A minibinder against a DUF7683 domain

The starting design is a helical minibinder of 94 residues, directed at a DUF7683 domain-containing protein from Gammaproteobacteria. All structures here are computed, and variants are judged by predicted interface quality, not by measured affinity.

Target sequence: MIDQEFSVRRFVTEYSNETETLLADYELVAFNLEAFQSALGVSSEDPMFDCYEIGPHHVVFLTQCLAIMPAWDFSRRSYYIEASAV

Starting design: MSEEEIIEELKIILRKALRMLQDPRRLTEREERRIENVIGLLFVVFSQNEDLREEFEEEFAEFDDDDDDESDEIYREFSQFFLPRRSIIRRYRQ

Modelled complex:
């Protein structure tokens, strides 16, 4: 709803822990704000326009929301949910 | 959903981003993207609602007027960014 009205795109970013550079991003194919708020433990008042860290315990939930799955490697990489203008 | 509620949250995110720009340390790529993302989102919201843009600019003018010279320069660079420039981070941090 919000994404459609304000042309917001939602995606997962993958960063190298060693170099702190962006390695890839992965577009979310199904973004439901309430579901993501619940899954990441953020307020129901938070429209999630900021940057939110993904941990290993979020992977099962995200399986439903990504067409292309990262090769998760939490020991060497960091993952975030981000929003940007389309 | 209320556009006013959306802009209030974006203001919070933007204030965090401006504090990061005032910090003399080098920003990581994630931090730069976070700043660029919130600026881009504000730009889209403002292109759809001029009244909200004017309210936001008045609030930032008040912030700019009450702060030191360094904050004033950041605000001026940011204000120019809304009017077709998307390189405020590169200019300020070069």
């Amino acid at each position: 709803m919000i994404d459609q009205e304000f042309s917001v795109r939602r995606f997962v970013t993958e960063y190298s822990n060693e170099t702190e550079t962006l390695l890839a991003d992965y577009e979310l194919v199904a973004f439901n704000l309430e579901a993501f708020q619940s899954a990441l433990g953020v307020s129901s008042e938070d429209p999630m326009f900021d940057c939110y860290e993904i941990g290993p315990h979020h992977v099962v939930f995200l399986t439903q929301c990504l067409a292309i799955m990262p090769a998760w490697d939490f020991s060497r990489r960091s993952y975030y949910i981000e929003a940007s203008a389309v | 959903m209320s556009e006013e509620e959306i802009i209030e949250e974006l203001k919070i995110i933007l204030r965090k981003a401006l504090r990061m720009l005032q910090d003399p340390r080098r920003l990581t790529e994630r931090e730069e993207r976070r700043i660029e993302n919130v600026i881009g989102l504000l730009f889209v919201v403002f292109s759809q609602n001029e009244d909200l843009r004017e309210e936001f600019e008045e609030e930032f003018a008040e912030f700019d007027d009450d702060d030191d010279d360094e904050s004033d320069e950041i605000y001026r660079e940011f204000s120019q960014f809304f009017l077709p420039r998307r390189s405020i981070i590169r200019r300020y941090r070069q």

The binder meets the target with its first two helices. On helix 1, Ile6 rests against target Phe6, while Glu9, Leu10 and Ile13 cover the target loop bearing Pro47, Phe49 and Asp50. Helix 2 runs from Glu29, beside target Thr21 and Leu22, across the strand residues Tyr15, Tyr80 and Glu82, to Val45 at target Phe6. Each variant is made from the working design, the best so far, and compared with it.

1. Changing arginine 30 to lysine sends computed binding far down. In helix 2, the arginine lies against target Tyr15, Cys51 and Tyr80, whereas the lysine variant has no reliable placement on the target. A flat guanidinium group may suit these aromatic rings better than an amine does. The starting design is retained.

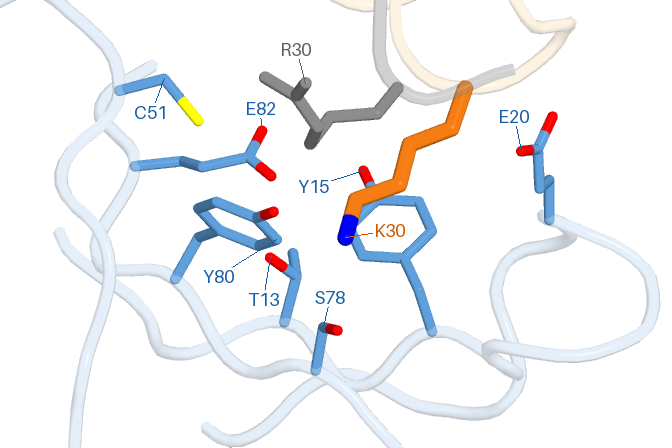
Arginine 30 to lysine, overlaid on the earlier pose near target Tyr15, Cys51 and Tyr80, with the old side chain gray, the new one orange and target residues blue. These views use one predicted model apiece and draw its polar contacts as dashes; the text goes by what most predictions agree on, which may be fewer bonds.

2. The substitution of glutamine 48 to lysine brings a predicted gain. The helix 2 glutamine only grazes target Glu5 and Phe6; the lysine donates a hydrogen bond to the Glu5 backbone, and its charge plausibly suits that acidic neighborhood. Binder Met1 also meets target Asp46, while Leu41 leaves target Ala83 and Ser84. Lys48 enters the working design.

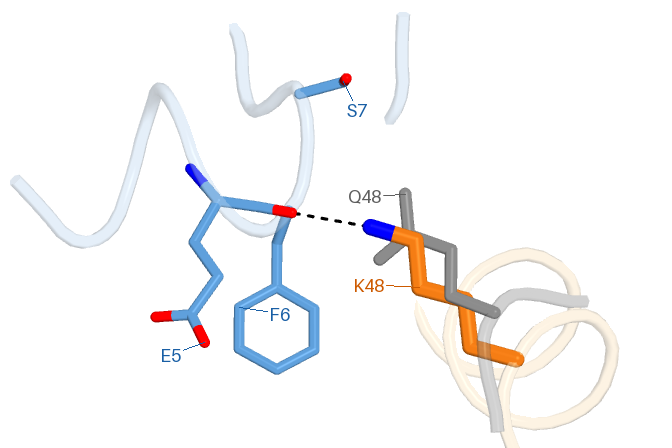
Glutamine 48 to lysine, beside target Glu5, Phe6 and Ser7.

3. With glutamate 29 to leucine and lysine 48 to glycine, the variant scores far below the working design. Glu29 had touched target Thr21 and Leu22 and hydrogen-bonded to the Leu22 backbone, while Lys48 had bonded to target Glu5. Neither new side chain can form a hydrogen bond, and the complex becomes uncertain. Either change could be responsible, and both are dropped.

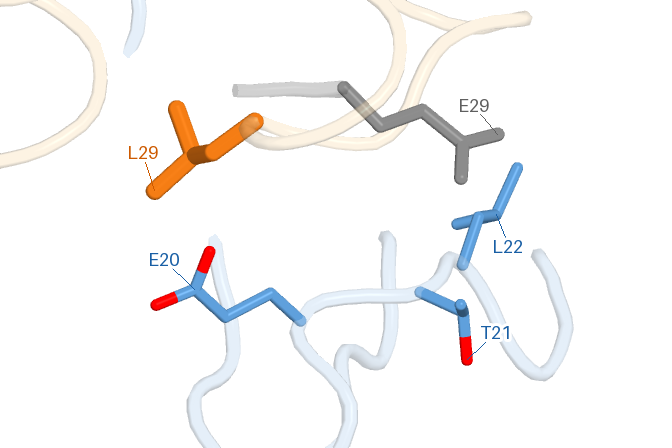
Glutamate 29 to leucine, near target Glu20, Thr21 and Leu22.

4. Pairing leucine 10 to isoleucine with arginine 30 to lysine leaves computed binding about level. Ile10, in helix 1, keeps target Phe49 and adds Phe6, and Lys30 touches the same residues as the arginine. Binder Asn37 trades its hydrogen bond to target Glu82 for bonds to the Phe49 and Ala85 backbones. The isoleucine may offset a cost of the lysine, although the background also differs from variant 1. The working design is unchanged.

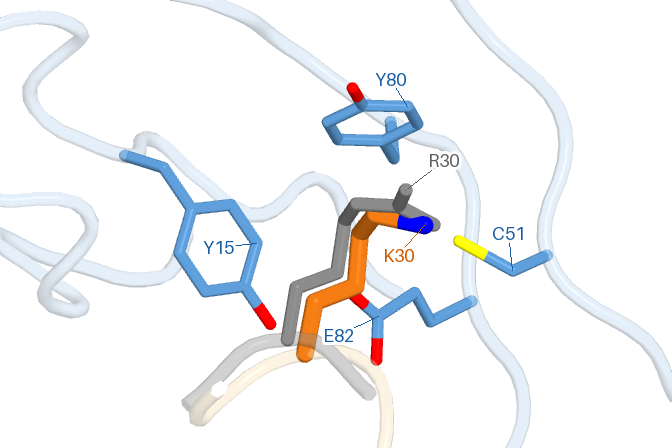
Arginine 30 to lysine, among target Tyr15, Cys51, Tyr80 and Glu82.

5. A large predicted loss follows the change of isoleucine 13 to glutamine. This helix 1 isoleucine sits against target Phe49 and Asp50, and with glutamine the model finds no dependable binding arrangement. A polar amide is probably a poor cover for the phenylalanine ring. Ile13 stays.

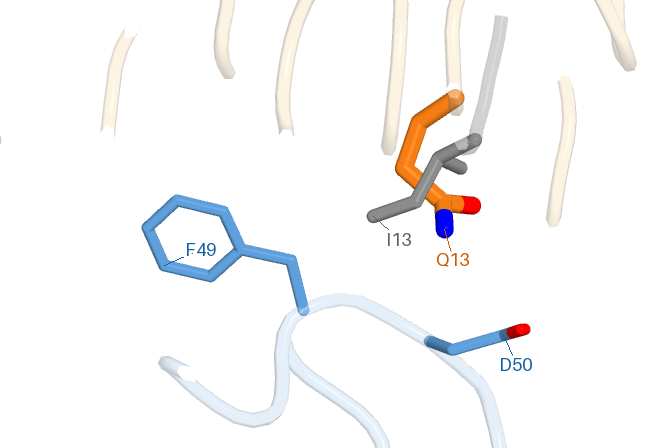
Isoleucine 13 to glutamine, next to target Phe49 and Asp50.

6. The variant carrying glycine 40 to serine and leucine 41 to isoleucine outperforms the working design in silico. Both sit in helix 2. Where glycine hardly reached target Ala85, serine hydrogen-bonds to its backbone. Residue 41 keeps target Phe49 but exchanges Val8 and Ala85 for Ala83 and Ser84. Binder Arg33 loses a salt bridge to target Glu82, and Asn37 a bond to the Ala83 backbone. The benefit cannot be divided between the substitutions, and both are carried forward.

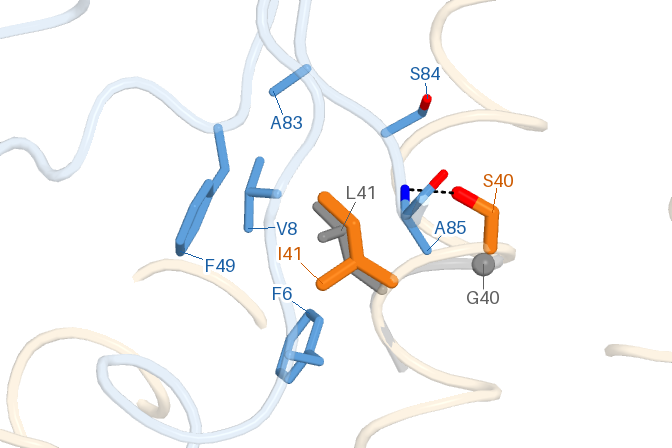
Glycine 40 to serine and leucine 41 to isoleucine, with target Val8, Phe49 and Ala83 to Ala85.

7. Threonine 28 to serine, together with asparagine 37 to serine, is much inferior by the score. Thr28, in a loop, only brushes target Glu20, but Asn37, in helix 2, hydrogen-bonds to target Glu82 and lies against Ala83 and Ser84. The variant cannot be placed with confidence. Shortening Asn37 seems the likelier cause, though it is not isolated, and neither change is kept.

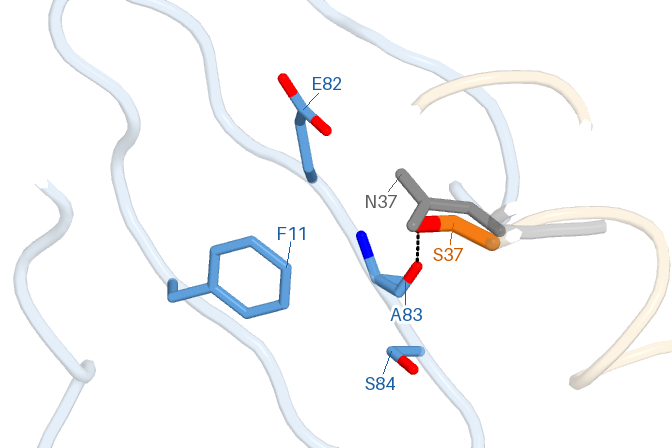
Asparagine 37 to serine, near target Glu82, Ala83 and Ser84.

8. On changing isoleucine 13 to alanine, computed binding goes down sharply. The methyl group no longer reaches target Phe49 and only skims Asp50. Read with the glutamine result, this suggests that the position needs bulk as well as nonpolar character. Ile13 is retained.

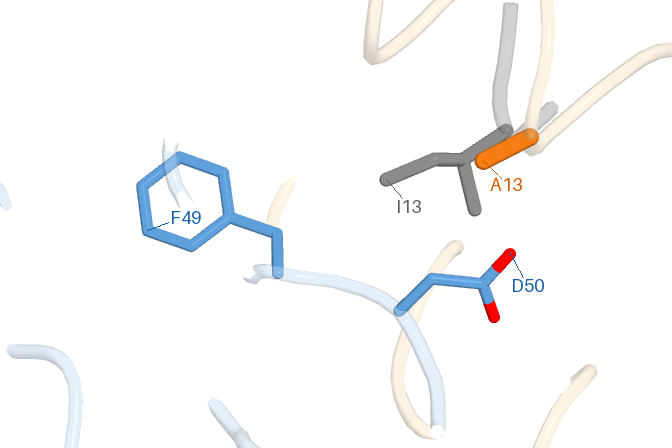
Isoleucine 13 to alanine, facing target Phe49 and Asp50.

9. Lysine 16 to tyrosine underperforms in silico by a wide margin. From helix 1, the lysine forms a salt bridge with target Asp50, while the tyrosine makes no lasting contact with the target. Loss of the charge pair is the natural explanation, and the lysine remains.

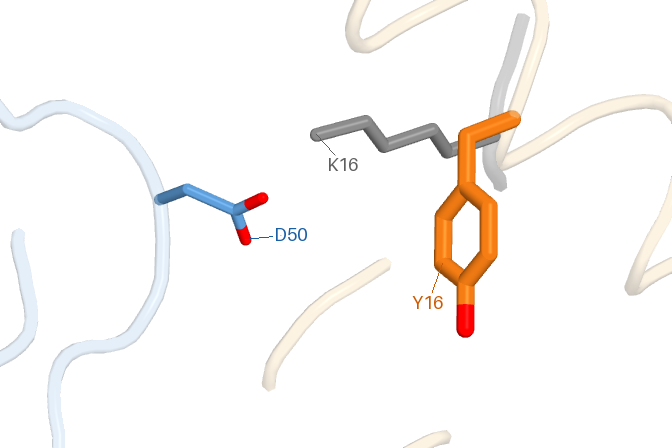
Lysine 16 to tyrosine, near target Asp50.

10. Combining glutamate 29 to tryptophan with arginine 34 to lysine gives a large predicted loss. Glu29 had bonded to the backbone of target Leu22, and Arg34, also in helix 2, had paired with target Asp50 and touched Cys51. No convincing complex emerges. Tryptophan may be too bulky, or the shorter lysine may miss the aspartate despite its charge. Both are set aside.

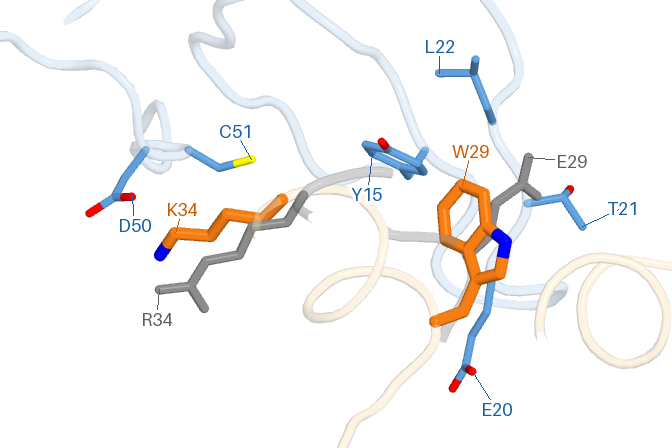
Glutamate 29 to tryptophan and arginine 34 to lysine, with target Thr21, Leu22, Asp50 and Cys51.

11. The variant with lysine 48 to glutamate scores far below the working design. In these models, both side chains make only glancing contact with target Glu5 and Phe6, and binder Asn37 even regains its bond to the target Ala83 backbone. The contacts do not explain the drop; repulsion from the target's Glu5 may. Lys48 stays.

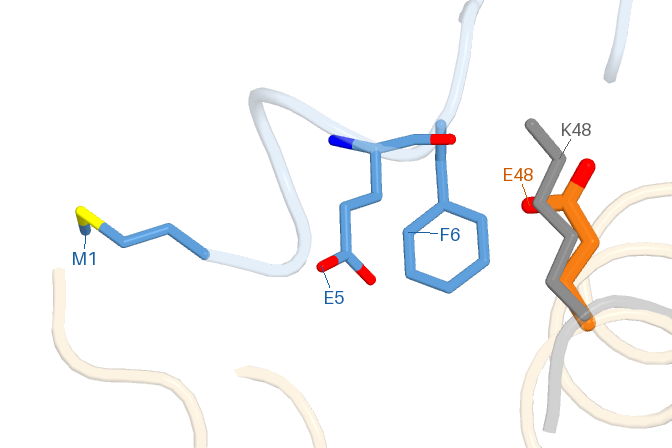
Lysine 48 to glutamate, beside target Glu5 and Phe6.

12. Computed binding goes up with glutamate 9 to phenylalanine. The helix 1 glutamate touched target Pro47 but put a negative charge close to Asp46. The phenylalanine spreads over target Asp46, Pro47, Phe49 and Asp50. Relief of repulsion and broader coverage of the loop probably both contribute, and Phe9 joins the working design.

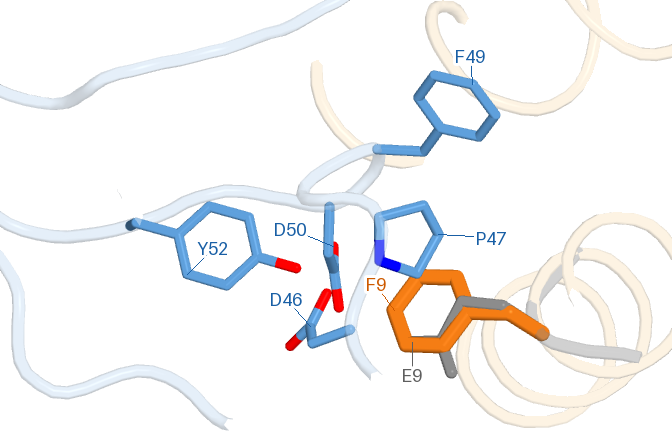
Glutamate 9 to phenylalanine, with target Asp46, Pro47, Phe49 and Asp50.

13. Glutamate 29 to tyrosine plus arginine 30 to methionine proves far inferior by the score. The glutamate had held the backbone of target Leu22, and the arginine had lain against target Tyr15 and Tyr80. The new binding mode is unresolved, so neither substitution can be singled out. Both are discarded.

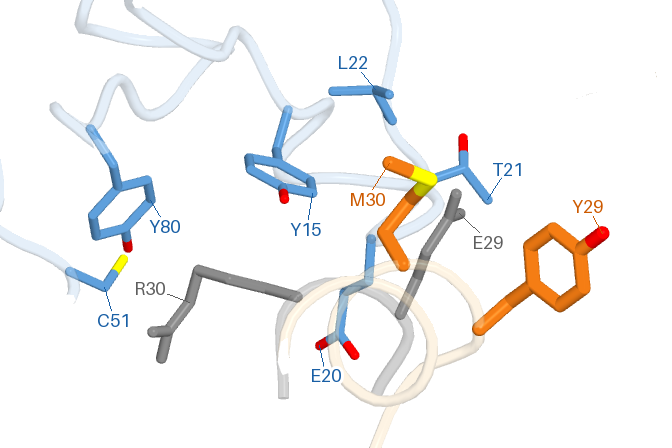
Glutamate 29 to tyrosine and arginine 30 to methionine, overlaid on the earlier pose near target Tyr15, Leu22 and Tyr80.

14. With arginine 30 to lysine and glutamate 50 to aspartate, there is a predicted loss. Lys30 still meets target Tyr15 and Tyr80, and binder residue 50, in helix 3, has no persistent target contact in either form. The contacts offer no explanation, although variant 1 casts suspicion on the lysine. The working design stands.

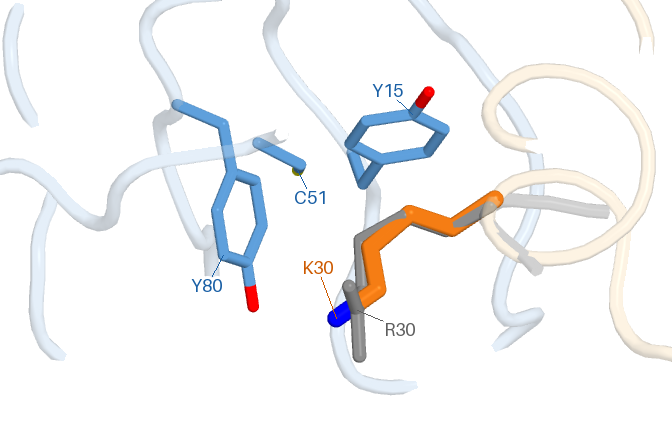
Arginine 30 to lysine, against target Tyr15, Cys51 and Tyr80.

15. Introducing phenylalanine 9 to leucine and serine 40 to lysine takes computed binding steeply down. The ring that covered the target's Asp46 to Asp50 loop is gone, as is the hydroxyl that bonded to target Ala85, and the binder's placement becomes doubtful. Leucine may cover too little, or lysine may crowd a site suited to a small residue. Neither is adopted.

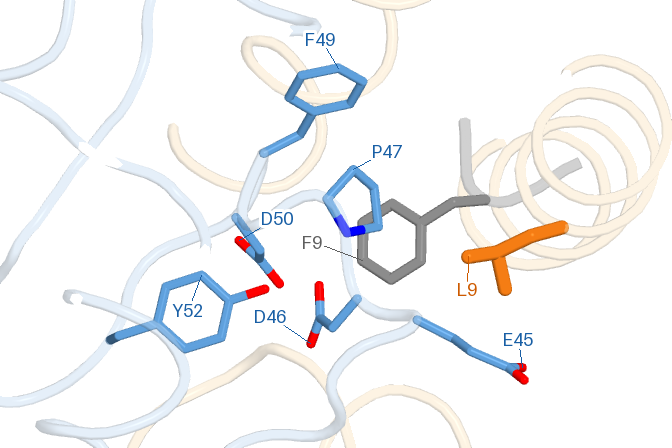
Phenylalanine 9 to leucine, by target Asp46, Pro47, Phe49 and Asp50.

16. A variant with phenylalanine 9 to methionine and arginine 34 to threonine greatly underperforms in silico. It replaces the ring over target Pro47 and Phe49 with a flexible chain and removes the charge that paired with target Asp50. No trustworthy arrangement is found, and either loss might account for that. Phe9 and Arg34 are retained.

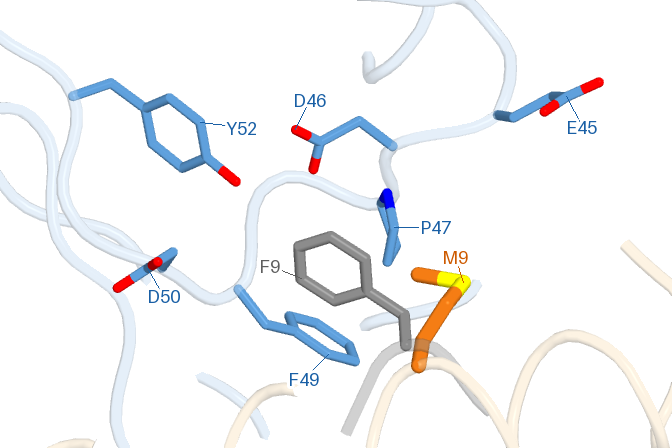
Phenylalanine 9 to methionine, overlaid on the earlier pose near target Asp46, Pro47 and Phe49.

17. Serine 40 to glycine with lysine 48 to glutamate scores well below the working design, a large drop. The hydrogen bonds to the backbones of target Ala85 and Glu5 disappear. New contacts from binder Asn37 to target Ala83 and from Val44 to target Phe6 do not compensate. Glu48 alone caused a large loss in variant 11, so the cost of the glycine is unclear. Both are rejected.

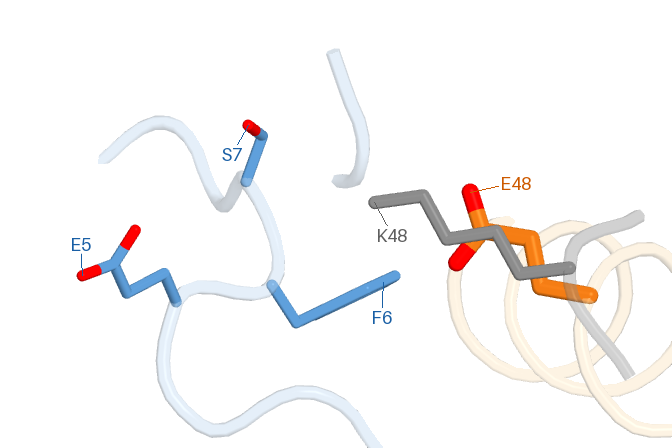
Lysine 48 to glutamate, near target Glu5, Phe6 and Ser7.

18. The pair glutamate 3 to tyrosine and arginine 30 to phenylalanine is superior by the score. Tyr3, in helix 1, keeps target Phe6 and adds Glu5, removing a negative charge from that area. Phe30 keeps target Tyr15 and Tyr80 and adds Cys51, suggesting that this site values a flat surface more than a charge. Binder Arg33 regains its salt bridge to target Glu82 and Ser40 bonds to target Ser84, while Glu29 packs less closely with target Leu22. Both substitutions are kept, with their shares of the gain unknown.

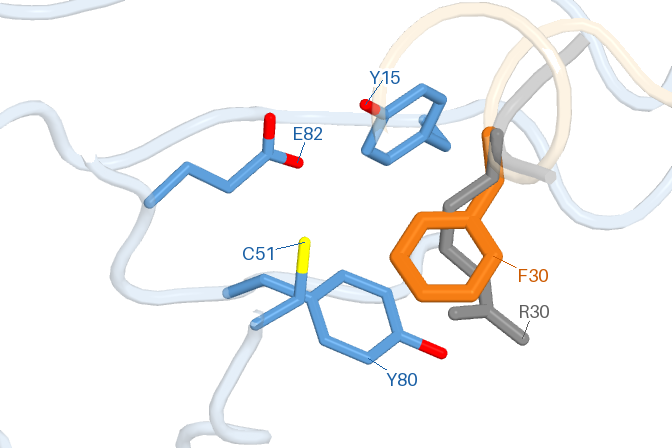
Arginine 30 to phenylalanine, among target Tyr15, Cys51, Tyr80 and Glu82.

Variant 18 is the best design overall, carrying Tyr3, Phe9, Phe30, Ser40, Ile41 and Lys48. It scores far above the starting design, and its predicted interface is a confident one.

Final design: MSYEEIIEFLKIILRKALRMLQDPRRLTEFEERRIENVISILFVVFSKNEDLREEFEEEFAEFDDDDDDESDEIYREFSQFFLPRRSIIRRYRQ

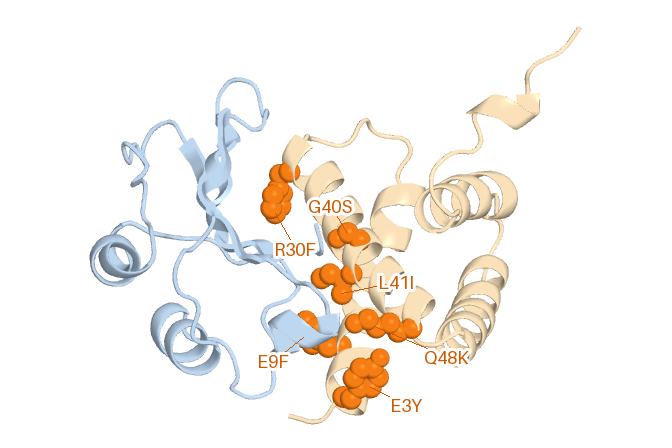
The final complex, with the target pale blue, the binder pale orange and side chains that differ from the start as orange spheres.

The predictions favor a binder that covers the target's exposed hydrophobic residues and complements the acids around them. Around target Pro47 and Phe49, they favor an aromatic ring at binder position 9 and a bulky aliphatic side chain at 13, supported by Leu10 and Ile41. Target Phe6 is enclosed by binder Tyr3, Ile6, Ile41, Val44 and Val45. Against target Tyr15 and Tyr80, position 30 appears to want a flat group, phenylalanine or arginine.

The favored positive charges are binder Lys16 and Arg34 at target Asp50, Arg33 at target Asp25 and Glu82, and Lys48 near target Glu5. Hydrogen bonds from Glu29 to the target Leu22 backbone, Asn37 to target Glu82, and Ser40 to target Ser84 and Ala85 complete the modelled interface. Positions 29, 34, 37 and 40 were changed only in pairs, and position 33 not at all, so their individual importance is less certain. The predictions argue against glutamate at 9 or 48, a small or polar residue at 13, lysine on its own at 30, and giving up the charge at 16.